Interviewer: The target is a DUF6970 domain-containing protein from Bacteroidota, possibly just one domain of it: MRFLLFLFLSASISTNTCNPKPLPSSIPECIQLKIKALQKADLENPPGLVYSFTYNGKVAYFFNAPCCDQFSSLYDADCTLICHPEGGITGKGDGNCDDFLSTSTDKKLIWQDTRTSN

The starting design is a 67-residue minibinder: GKEKEVKKFERYEKSLDEQYRFYEKSFLNSLKSGDPKAQKEFLKLQKRFEKVFLRYVKRFLKALKAA

Where do they meet?

Designer: On the target's loops. From binder helix 1, R11 pairs with target E44, Y12 hydrogen-bonds to target D69, and Q19 to the backbone of target D69 and I89. From helix 2, R48, F49 and V52 gather around target I89. None of these binders has been made or tested; all structures and outcomes are computed.

Interviewer: Would it bind better or worse after R11E+E18L+L45F+F49L?

Designer: Neither, it is predicted to be similar, so the start remains the parent, the design we build on. There, binder R11 and F49 make clear contacts, while E18 and L45 only graze target H84 and T90. The variant cannot be placed reliably, so contacts offer no explanation.

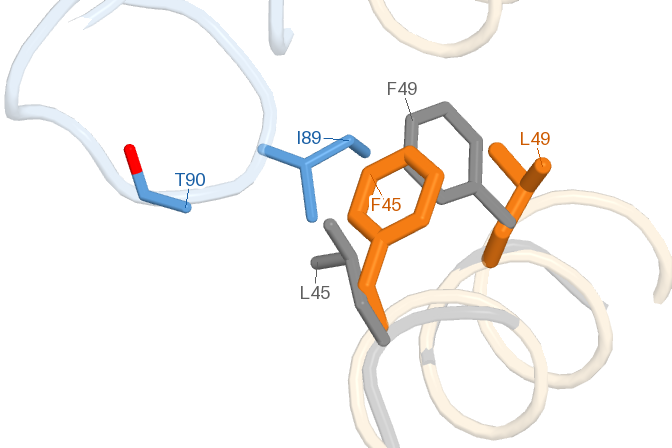
F49L and L45F overlaid on the parent's pose near target I89 and T90, with old side chains gray, new ones orange and target residues blue. Each close-up shows one of several predicted models, with close polar atoms joined by dashes; the text counts only contacts that most of the models share.

Interviewer: Suppose we introduce K37N+R48L+Y56Q. What happens to binding?

Designer: Predicted binding increases, and this becomes the parent. Binder L48 gives up arginine's hydrogen bond to the backbone of target I89 but still rests against that residue. Binder N37 makes no lasting contact, and Q56 now brushes target D69. Leucine plausibly suits the nonpolar isoleucine, though the three swaps share the credit.

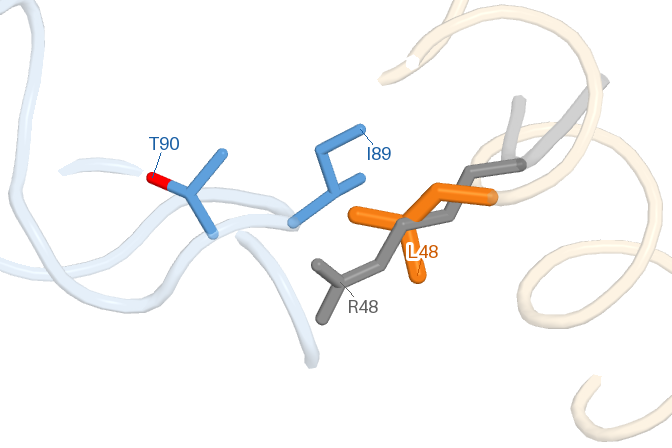
R48L beside target I89 and T90.

Interviewer: If we introduced R11K, should we expect an improvement?

Designer: No, expect no meaningful change. Lysine is also positive and keeps the salt bridge to target E44. The parent retains arginine.

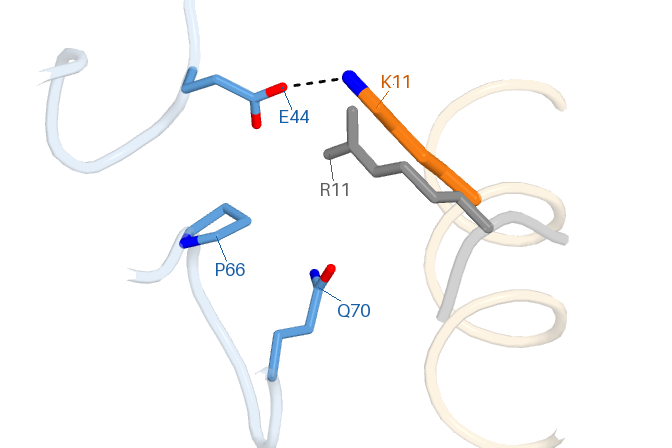
R11K with target E44, P66 and Q70.

Interviewer: Better or worse after F22V+S26K?

Designer: Better, by prediction, and both carry forward. Binder V22 lies against target D94, as phenylalanine does. Where serine has no stable contact, the longer K26 reaches target G95 and hydrogen-bonds to target N96 and the D94 backbone. That reach may explain the gain, but the pose also shifts, and neither swap appears alone.

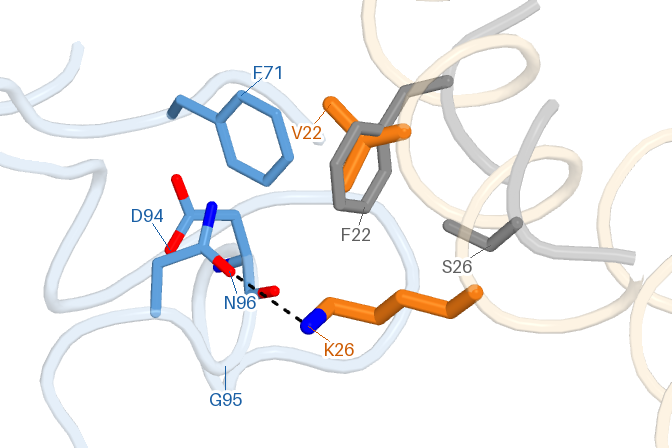
F22V and S26K with target F71, D94, G95 and N96.

Interviewer: What happens with E18I+Q19E+Y23L?

Designer: Predicted binding falls sharply, so the parent stays. Binder I18 loses the hydrogen bond to target H84, and L23 loses those to target T90 and G93. Binder E19 keeps the bond to target I89's backbone but not to D69's, perhaps because glutamate lacks glutamine's hydrogen-bond donor. The binder also shifts, and its Y12 leaves target D69. No single swap can take the blame.

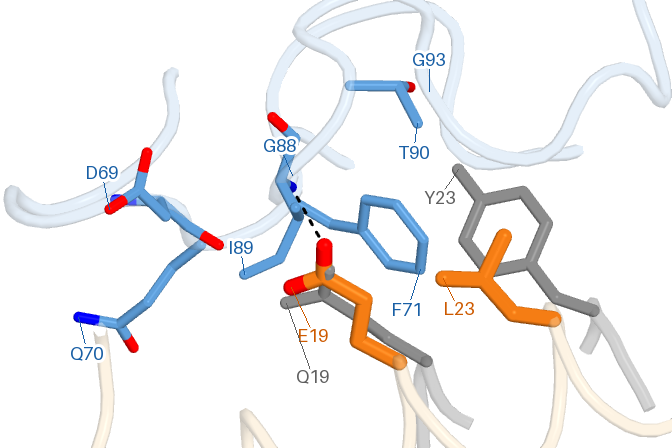
Q19E and Y23L with target D69, F71, I89, T90 and G93.

Interviewer: Should we expect K4V to improve the binder?

Designer: No, expect much the same, and the parent is unchanged. The shorter valine only skims target D42, where lysine lies against it, suggesting that this contact matters little.

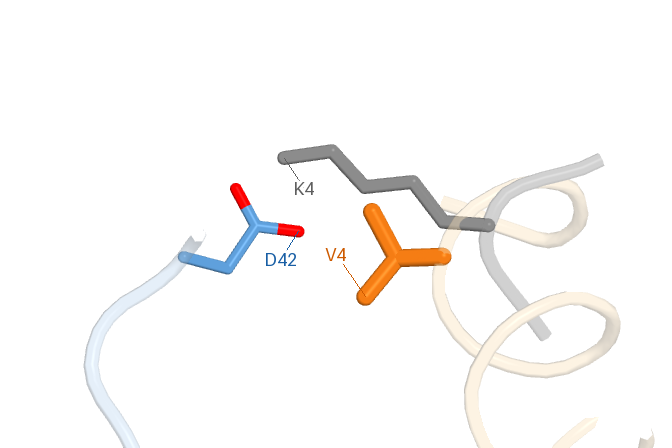
K4V beside target D42.

Interviewer: Would it bind better or worse after S15H?

Designer: Worse, the prediction says, so serine stays. Histidine keeps serine's contact with target Q70 and even adds a hydrogen bond, so the contacts don't explain the decline. The ring may be too bulky here.

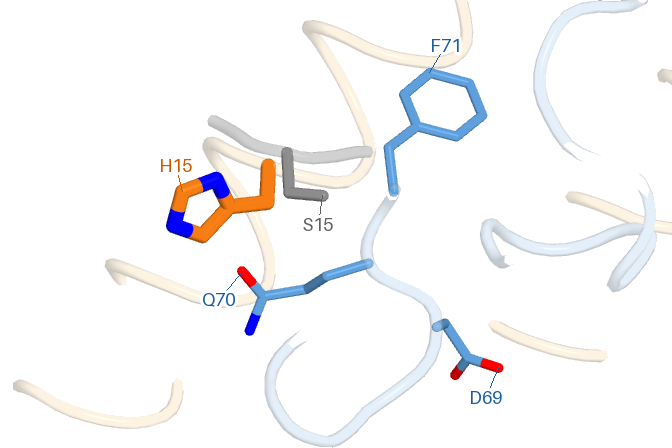
S15H with target D69, Q70 and F71.

Interviewer: What does E18D do to binding?

Designer: Modelled binding stays put, as does the parent. Aspartate is one carbon shorter and loses the hydrogen bond to target H84, which therefore seems dispensable.

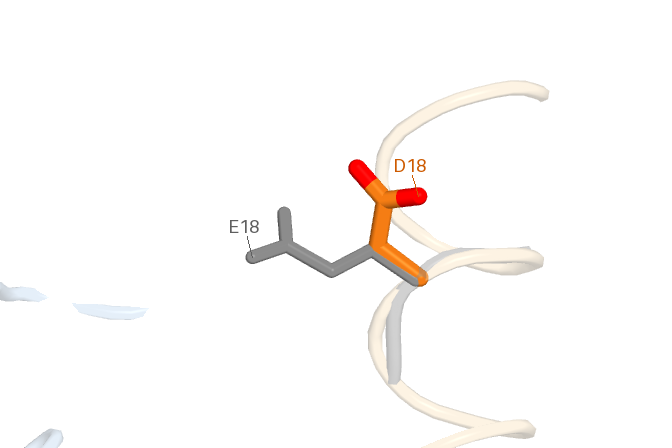
E18D, with the parent overlaid on the new pose.

Interviewer: If we introduced L48V, should the binder improve?

Designer: No, expect a decline, so leucine stays. Valine scarcely reaches target I89, and binder Y12 loses its packing against target D69. Being nonpolar is apparently not enough at binder position 48; length seems to count too.

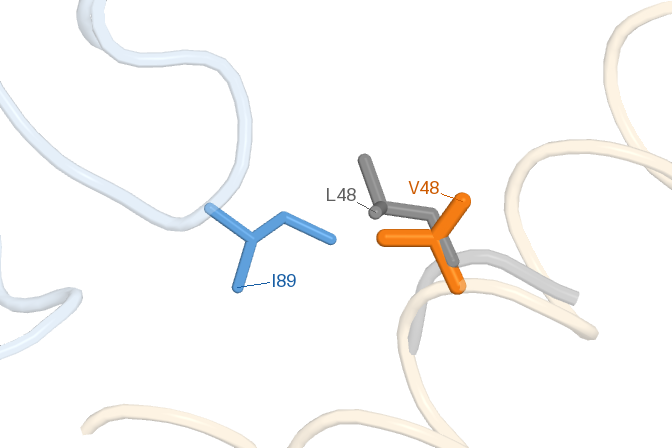
L48V beside target I89.

Interviewer: Better or worse after Q19L+V52H+R55N?

Designer: Far worse, by prediction, and the design is dropped. In the parent, Q19 bonds to the target backbone, V52 sits against target D69 and I89, and R55 pairs with target D69. Leucine cannot make glutamine's side-chain hydrogen bonds, and asparagine lacks arginine's charge. Either could hurt, but the variant has no dependable pose to tell us.

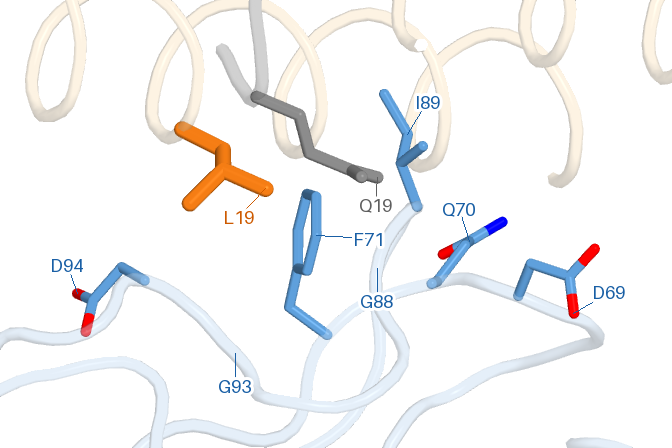
Q19L with target D69, F71, G88 and I89.

Interviewer: Suppose we introduce V52K. What happens?

Designer: Predicted binding holds steady, and valine stays. Lysine preserves the contacts with target D69 and I89 and adds a salt bridge to D69. The cost of stripping water from those charges may cancel the benefit.

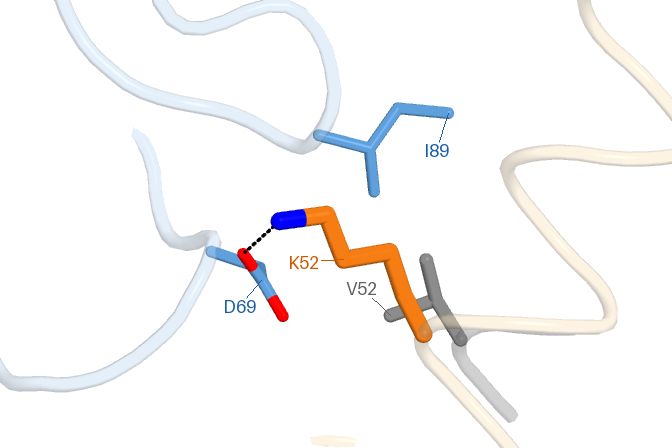
V52K with target D69 and I89.

Interviewer: Should we expect R11E alone to help?

Designer: No, expect no real change, so arginine remains. In this parent it only grazes target E44, and glutamate makes no lasting contact. Such a loose association may be why reversing the charge is tolerated.

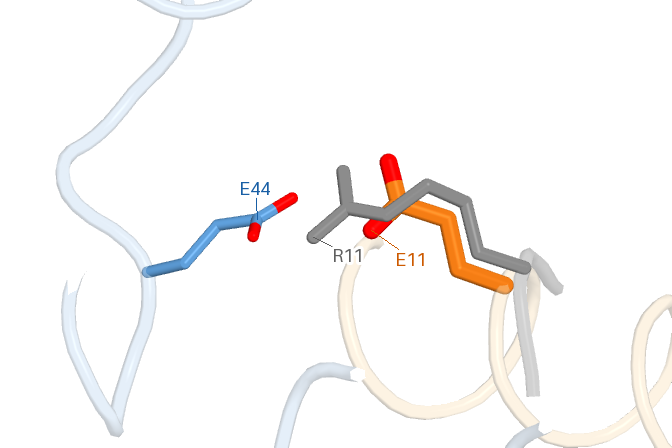
R11E near target E44.

Interviewer: Would binding be better or worse after L16F+K26R?

Designer: Worse, as modelled, so neither is kept. Binder F16 meets target I89 more fully than leucine does. R26 keeps the bond to target D94's backbone but loses target G95 and N96. That fits a preference for lysine, although the larger ring at binder position 16 could also be responsible.

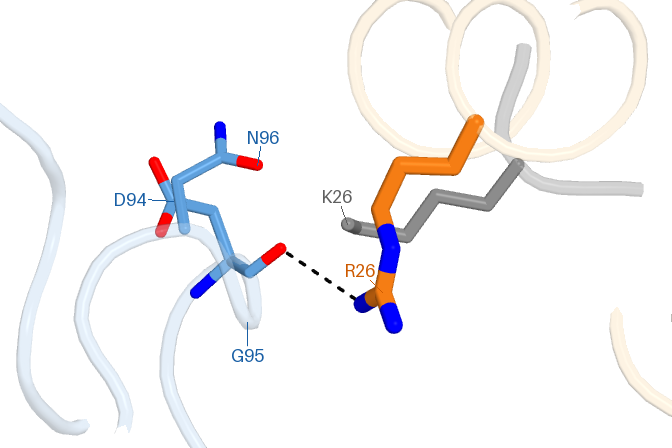
K26R with target D94, G95 and N96.

Interviewer: What happens to binding with K7R?

Designer: It is predicted to increase, giving a new parent. Lysine has no stable partner here, whereas arginine forms a salt bridge with target D42. Its longer reach and broad charged tip probably suit that carboxylate.

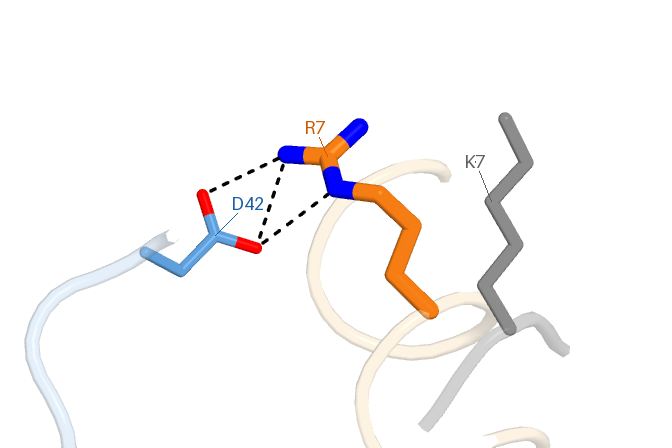
K7R beside target D42.

Interviewer: If we introduced K4V+K8R+F49L+V57S, should we expect an improvement?

Designer: Yes, improvement is expected, and all four carry forward. Binder V4 and L49 maintain the contacts with target D42 and I89 respectively, R8 now brushes target L43, and S57 stays out of the interface. Elsewhere, binder V22, Y23 and V52 gain packing against target F71, I89 and D69 respectively, while Y23 loses its hydrogen bonds. A snugger overall fit may be the reason, but no single swap earns the credit.

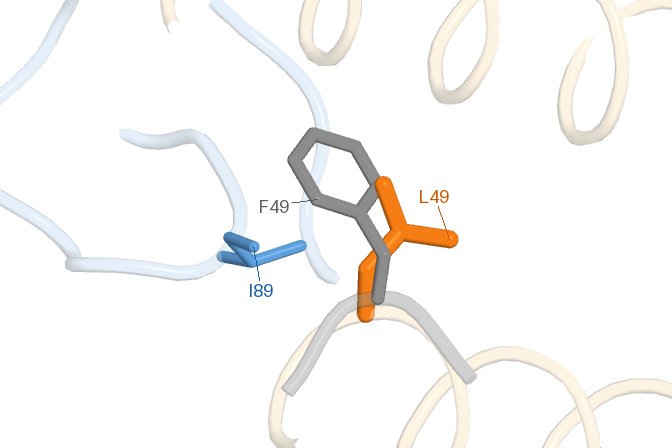
F49L beside target I89.

Interviewer: Better or worse after R11Q+L49A+R59V?

Designer: Neither, predicted binding is similar, and the parent stands. Binder Q11 gives up salt bridges to target D42 and E44, A49 hardly reaches target I89, and V59 loses a faint contact with target C68. New hydrogen bonds from binder R8 and Y23, to target L43's backbone and T90, may compensate.

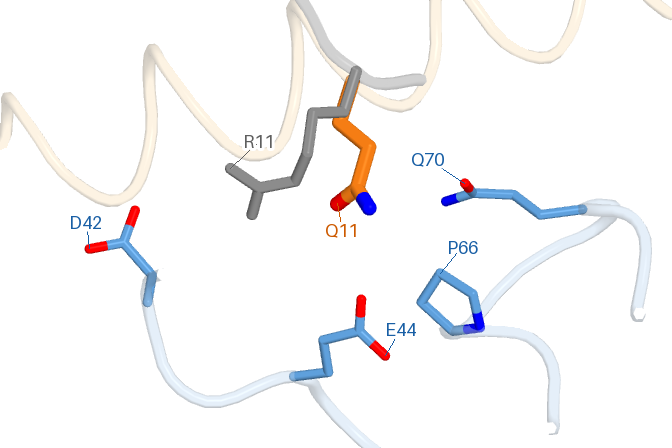
R11Q with target D42, E44, P66 and Q70.

Interviewer: Which design comes out best?

Designer: The one carrying K4V+K7R+K8R+F22V+S26K+K37N+R48L+F49L+Y56Q+V57S. It has a confidently modelled interface and is predicted to bind far better than the start: GKEVEVRRFERYEKSLDEQYRVYEKKFLNSLKSGDPNAQKEFLKLQKLLEKVFLRQSKRFLKALKAA

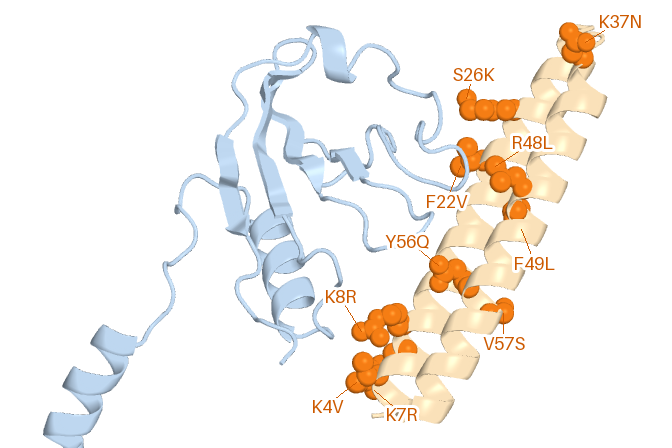
The final complex, with the target pale blue, the binder pale orange and side chains that differ from the start as orange spheres.

Interviewer: So what does this target want from a binder?

Designer: On binder helix 1, the predictions favor arginine at 7 for target D42, small serine at 15 beside target Q70, and lysine at 26, alongside valine at 22, for the target's D94 to N96 stretch. They also point to glutamine at 19 for bonding to the target backbone: both designs replacing it fare far worse, though each carries other swaps. On helix 2, they favor a nonpolar side chain at 48 long enough to reach target I89, as leucine is. Binder Y12 and R55 hold target D69, and Y23 covers target I89 and T90, but their separate worth is unresolved.

Binder positions 11, 18, 49 and 52 tolerate at least some change. The predictions argue against histidine at 15, valine at 48 and the pair L16F+K26R, and against assuming that every added hydrogen bond or salt bridge helps.